The target was the NADP-reducing hydrogenase subunit HndB from Bacillota.

Target sequence: MMKQIKSVDELMKFKEAALDKIKERKADGKTTIVVGMGTCGITAGAREVMMAIIDEIDKRNLSDVIVTQTGCAGMCQHEPIVEVNKPGTPQIVYGHLDEDKARRLVFEHVINGNVISEWALVQRD

Starting minibinder sequence: SSAYERMAAALGMEVEDFSRAIDLILADEEMEGYRGAFPDELYEHVKEDTDMDRREFARAWLEIVA

Modelled complex:
Amino acid sequence: MMKQIKSVDELMKFKEAALDKIKERKADGKTTIVVGMGTCGITAGAREVMMAIIDEIDKRNLSDVIVTQTGCAGMCQHEPIVEVNKPGTPQIVYGHLDEDKARRLVFEHVINGNVISEWALVQRD
Amino acid sequence: SSAYERMAAALGMEVEDFSRAIDLILADEEMEGYRGAFPDELYEHVKEDTDMDRREFARAWLEIVA
Repeated sequence: MMKQIKSVDELMKFKEAALDKIKERKADGKTTIVVGMGTCGITAGAREVMMAIIDEIDKRNLSDVIVTQTGCAGMCQHEPIVEVNKPGTPQIVYGHLDEDKARRLVFEHVINGNVISEWALVQRD
Repeated sequence: SSAYERMAAALGMEVEDFSRAIDLILADEEMEGYRGAFPDELYEHVKEDTDMDRREFARAWLEIVA
């Protein structure tokens, strides 16, 4: 069935349905990765970090991982930052990331459940 | 062409209408914390109708919202 989004009203209806679906996935306890995308983060390379994370998830066919972004986290000197929320592991905010570290973060924490303590800024149980 | 033009074309929308819809979406407080996940849902809807791959689509979205 062809679904077309040709108007503002249709796109807004799609947005509402998509938001409900995303909220259900988060409520189901899916792993969530949050990239800080405030001005300081973007200047420090947060777009590239997010693209590396998306690329790793796509290449490894990780269908149950939600990647999203947030605004300024008040940690400009530590950006790029990434928060990982994987069930069964502590919540970790990682800092000073780059593309290579972002890819390793997906492998170690997101896939294998291994916290990378030397990059952690904040840990929440 | 701009990220707005590429994404509007993927949906089959006029760019002006797409831009207005994006302004409404970004102003919606319920979208806070979910903006990064929205492009995946949109891409899954249009992927058969565009030459853009997932990475290109995500990049275009980030140029608009970040």

All structures, and all judgments of whether a substitution helped, hurt or preserved binding, were computed rather than measured.

## Mutant 1

Once M31→I, G36→N and L42→V were in the binder, predicted affinity was far lower than for the starting design, the first baseline. Originally, M31 lay against target K15 and L19, G36 hydrogen-bonded through its backbone to target T68, and L42 touched target F14. The mutant could not be placed reliably, leaving the cause open.

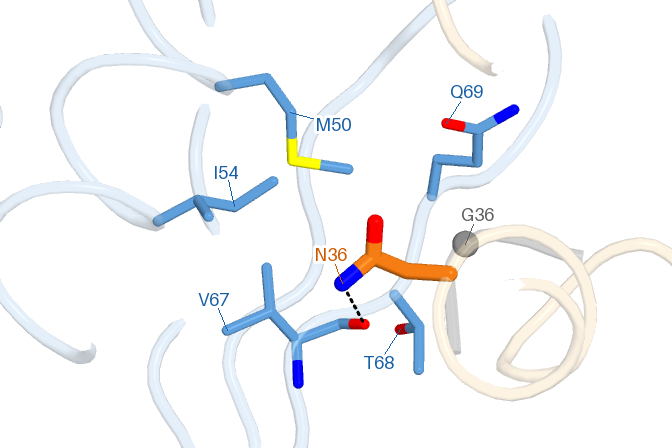
G36→N near target V67, T68 and Q69, with the old side chain gray, the new one orange and target residues blue. Only one of the repeated predictions is pictured each time, with dashes for its possible hydrogen bonds; the text goes by what most predictions agree on, which may be fewer bonds.

## Mutant 2

Introduced into the baseline, the loop substitutions M13→D and G33→I produced a large loss in predicted binding. M13 had nestled against target I5 and L11, while the G33 backbone bonded to target T68. No dependable complex emerged, but aspartate plausibly suited those hydrophobic neighbors poorly.

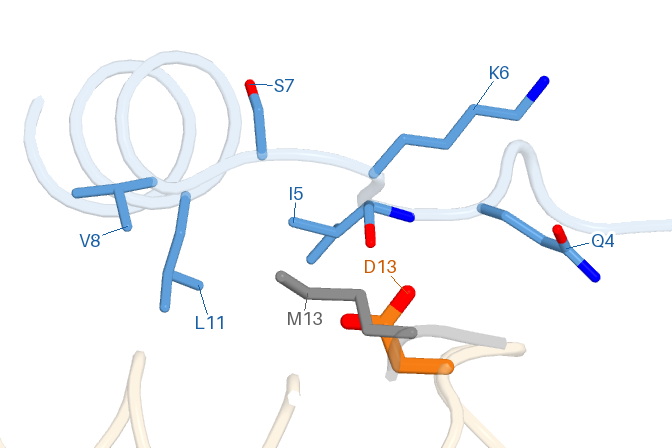
M13→D beside target I5, K6, S7 and L11.

## Mutant 3

With M13→Q, L24→Y and I25→M applied, the baseline remained the better predicted binder. In helix 2, L24 and I25 had covered target M12. The new arrangement was uncertain, although a polar replacement for M13 may again have cost hydrophobic contact.

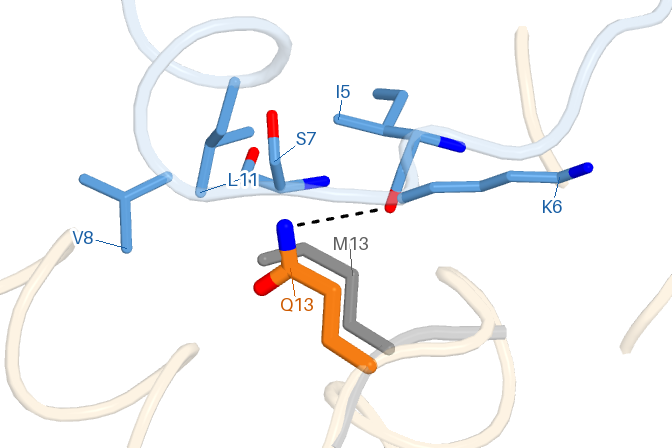
M13→Q beside target I5, V8 and L11.

## Mutant 4

For predicted binding, A21→K, I25→V and E30→S were strongly detrimental. The small A21 had fitted against target V8 and L11, where a long, charged lysine would probably be hard to accommodate. No trustworthy structure was available to confirm this.

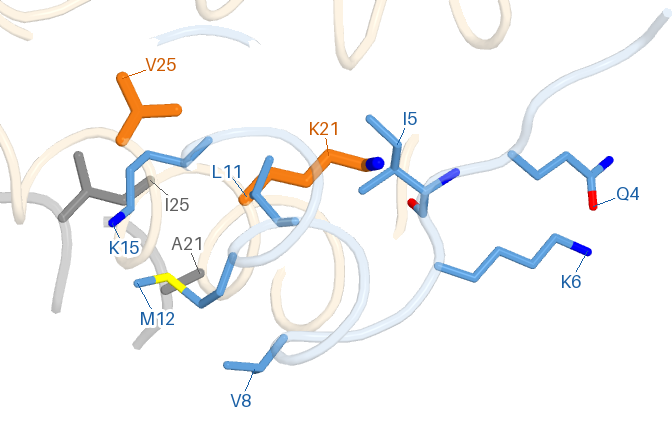
A21→K and I25→V, overlaid on the baseline's pose, near target V8, L11, M12 and K15.

## Mutant 5

Once R20→E and M31→L were made, the modelled interaction was roughly preserved, and the baseline was kept. Position 20 touched target V8 with either charge, suggesting that charge mattered little there. L31 retained methionine's contact with target L19 but not with K15.

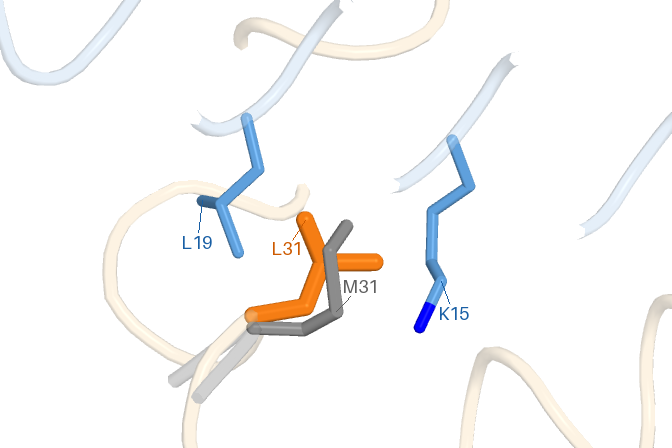
M31→L beside target K15 and L19.

## Mutant 6

The computed affinity of the E30→D, A58→Q and R59→V mutant came out far behind the baseline. A58 and R59 in helix 4 had both rested on target M51. That packing may have been disturbed, but the mutant's placement was too uncertain to tell.

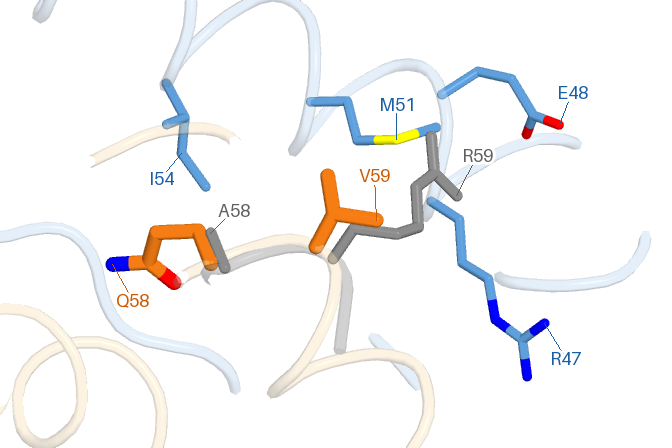
A58→Q and R59→V near target R47, M51 and I54.

## Mutant 7

With E63→D and A66→Q in the sequence, predicted affinity was higher, and both joined the baseline. E63 had lacked a steady partner, whereas the shorter D63 formed a salt bridge with target R47. Q66 lay against the same arginine, replacing alanine's backbone hydrogen bond, and the L62 backbone gained a bond to it. Together these apparently outweighed the new proximity of the binder's positive R59 to that arginine.

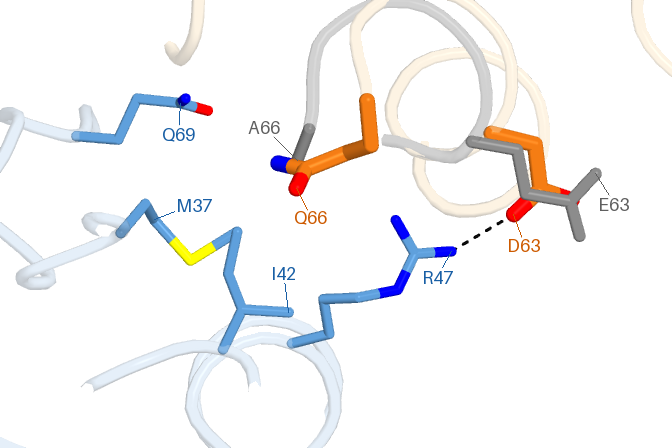
E63→D and A66→Q near target M37, I42 and R47.

## Mutant 8

Added to this baseline, D40→L, R55→L and V65→I produced a gain in predicted binding and were carried forward. L55 gave up arginine's salt bridge with target D55 but reached target I54 while still touching M51. Nonpolar packing may therefore have been worth more than the charge pair. L40 and I65 only grazed the target, though their contributions could not be separated out.

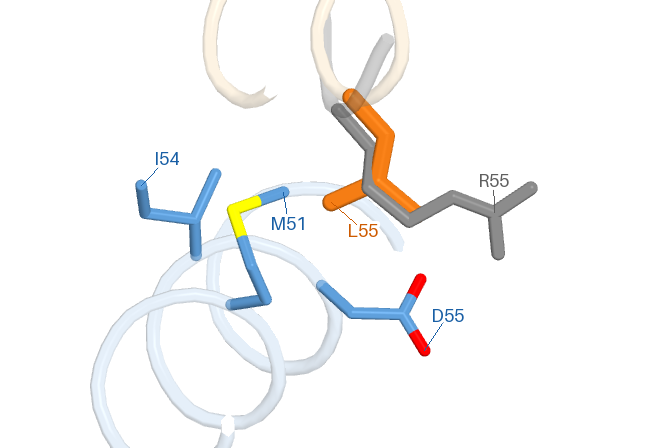
R55→L beside target M51, I54 and D55.

## Mutant 9

When E32→H, E41→Y and L55→Y went in, the baseline was by far the better predicted binder. E41 in helix 3 had formed salt bridges with target K21 and R25; tyrosine replaced these with a hydrogen bond to R25. Y55 also lost contact with target I54. Either loss could have contributed.

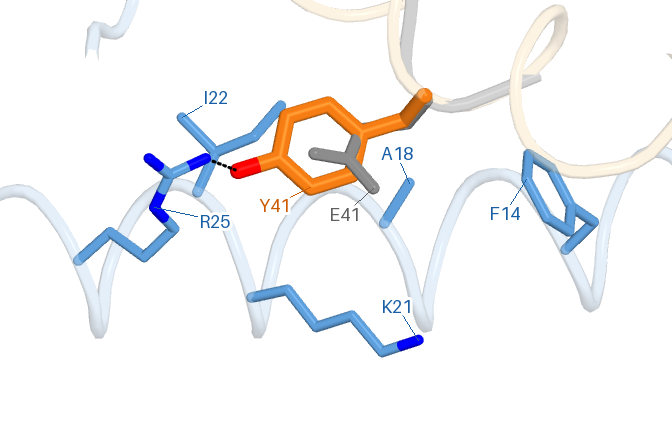
E41→Y near target A18, K21, I22 and R25.

## Mutant 10

For modelled binding, Y34→E and H45→Y were detrimental. E34 gained a salt bridge with target K26 but lost contact with target K23, while Y45 kept histidine's contacts with target I5 and F14. The charge pair may have been poor compensation for the aromatic ring at 34.

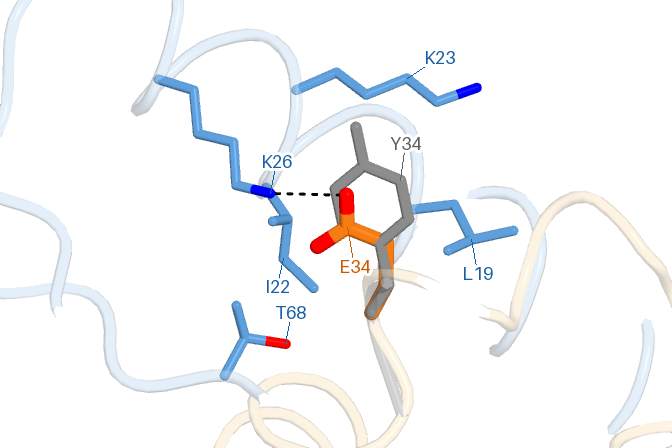
Y34→E near target L19, I22, K23 and K26.

## Mutant 11

Once L42→Y and E44→D were made, the predicted interaction was severely undermined. L42 had leaned on target F14, whereas E44 had no consistent contact. Crowding by tyrosine was thus a reasonable suspicion, though the mutant gave no reliable complex.

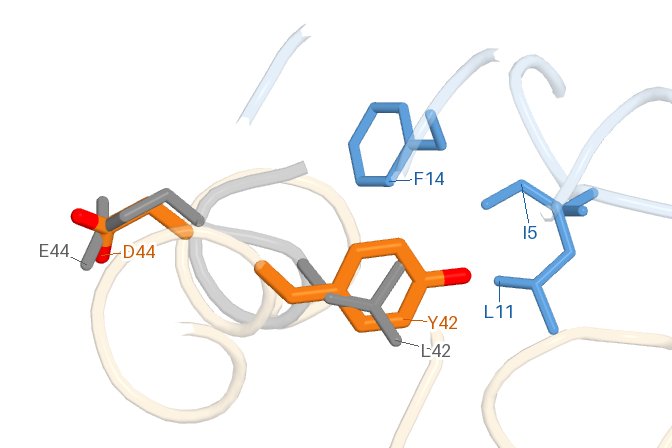
L42→Y and E44→D with target I5, L11 and F14.

## Mutant 12

Set against the baseline, the expected affinity of the A37→S, R59→K and D63→N mutant came out far behind. S37 added a hydrogen bond to the backbone of target V67, but neighboring G36 lost its bond to target T68. Neutral N63 forfeited the salt bridge with target R47, a likely contributor.

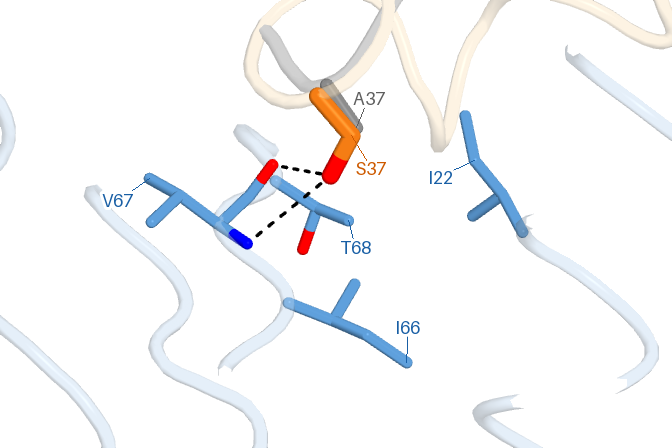
A37→S beside target I22, V67 and T68.

## Mutant 13

Once D28→P and R59→K were in the sequence, computed affinity was much lower. Proline removed the salt bridge with target K15 and may have constrained the binder's loop. K59 still touched target M51 but sat near the like-charged target R47.

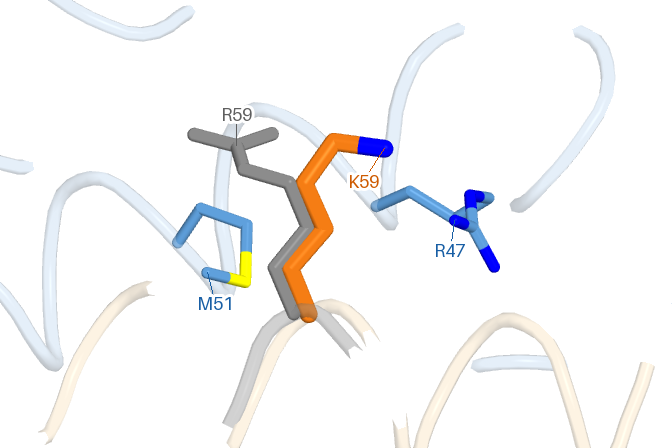
R59→K beside target R47 and M51.

## Mutant 14

Introduced into the baseline, L40→D, L55→A and D63→E produced a large predicted loss in binding. Alanine scarcely reached target M51, where leucine had spanned target M51, I54 and D55. E63 lost the salt bridge with target R47 despite keeping its charge, suggesting that side-chain length mattered.

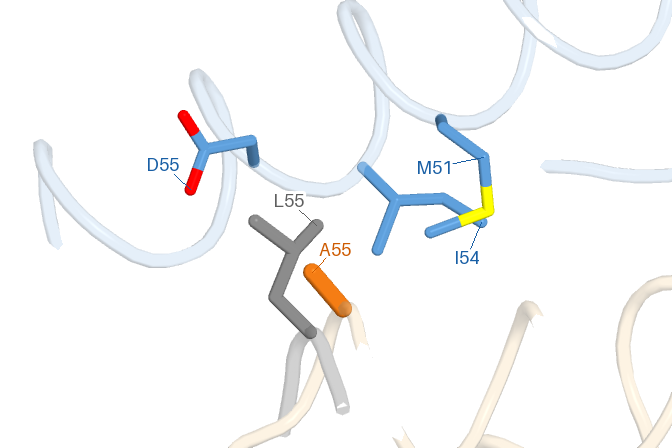
L55→A beside target M51, I54 and D55.

## Mutant 15

With L40→S, R59→K and D63→E applied, the baseline was predicted to bind far better. Glutamate again failed to engage target R47, and the L62 backbone lost its bond to that residue. Every mutant carrying K59 had fared badly, but each had also lost a salt bridge, so lysine's own effect stayed unresolved.

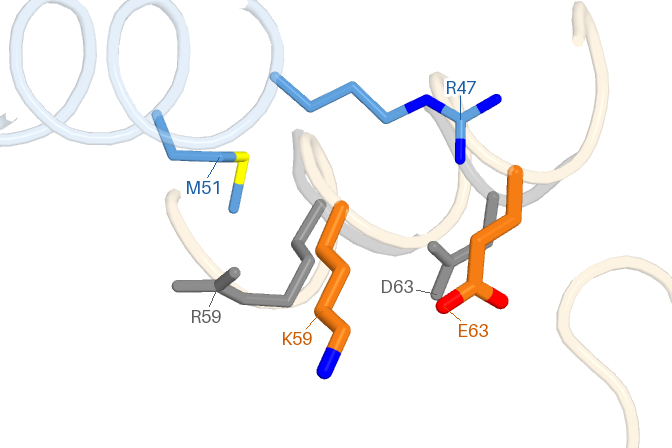
R59→K and D63→E near target R47 and M51.

## Mutant 16

For predicted binding, F18→Y, L24→S and Y34→F were harmful. F34 kept tyrosine's contacts with target L19, I22 and K23. Y18 only brushed target L11, and S24 offered target M12 less nonpolar surface, pointing tentatively to poorer packing along helix 2.

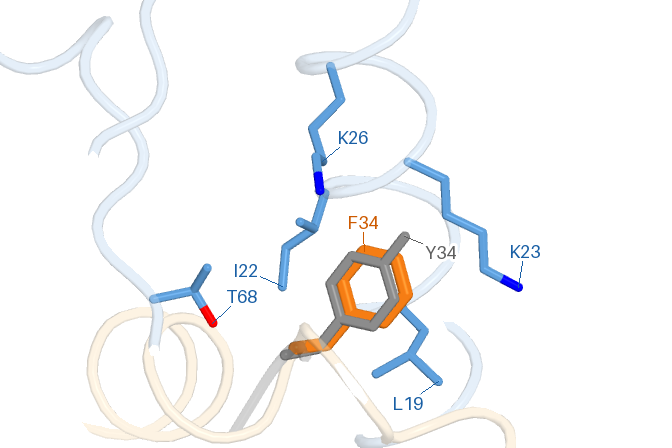
Y34→F beside target L19, I22 and K23.

## Mutant 17

Once G36→I, A58→M and L62→M were made, the modelled interaction was strengthened, and this mutant became the baseline. Glycine had offered only a backbone hydrogen bond to target T68. I36 settled against target M50, V67, T68 and Q69, with its backbone now bonded to Q69. M58 made firmer contact with target I54, and M62 spread across target R47, M50 and M51, though its backbone bond to R47 disappeared. Broader hydrophobic coverage probably explained the shared gain.

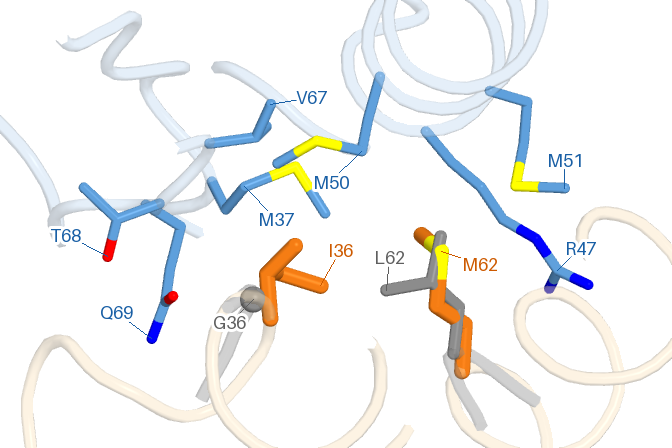
G36→I and L62→M near target R47, M50, M51, V67 and Q69.

## Mutant 18

The predicted affinity of the I36→E and A37→L mutant came out far behind the new baseline. E36 hydrogen-bonded to target Q69 but lost target V67 and put a charge beside target M50. L37 additionally reached target I66, yet contacts elsewhere with target L19 and I54 fell away, perhaps because its bulk shifted the binder.

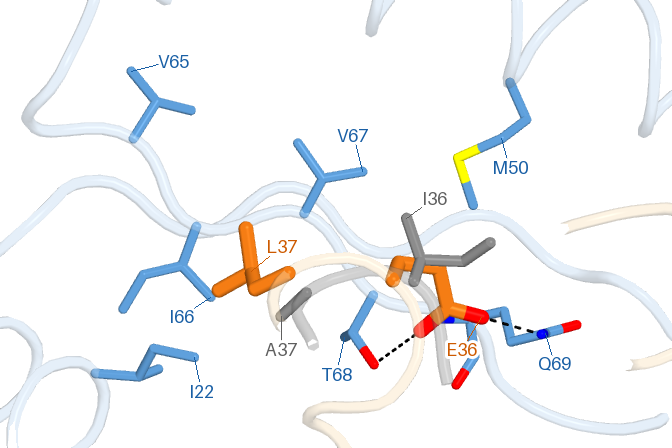
I36→E and A37→L near target I22, M50, I66, V67 and Q69.

## What the predictions favored

Mutant 17 was the best design overall, with far better predicted binding than the start. It carried G36→I, D40→L, R55→L, A58→M, L62→M, E63→D, V65→I and A66→Q.

Final sequence: SSAYERMAAALGMEVEDFSRAIDLILADEEMEGYRIAFPLELYEHVKEDTDMDRLEFMRAWMDIIQ

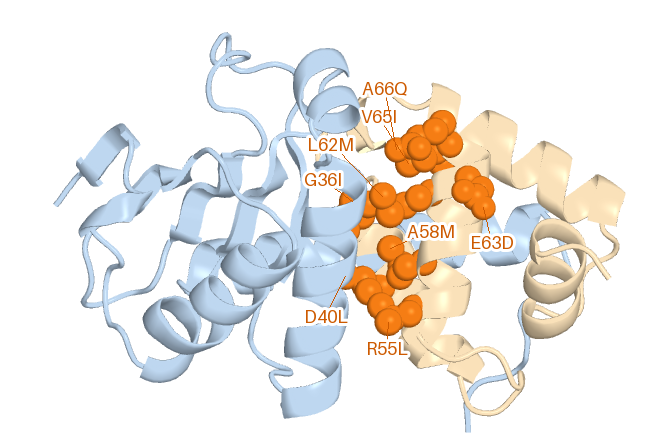
The final complex, with the target pale blue, the binder pale orange and side chains that differ from the start as orange spheres.

Because substitutions came in groups, preferences at single positions remained inferences. The predictions favored nonpolar coverage of two target surfaces. Binder M13, A21, L24, I25, Y34, F38 and L42 lined the target helix running from V8 to K23. Binder I36, L55, M58 and M62 supplied sizeable aliphatic or methionine side chains to the patch around target M50, M51, I54 and V67.

Around this packing, the models favored acidic binder residues facing basic target residues: D28 for target K15, E41 for target K21 and R25, and specifically aspartate at 63 for target R47. They disfavored designs that broke those pairs, put polar residues at 13 or 36, replaced L55 with alanine or tyrosine, or enlarged A21, A37 or L42.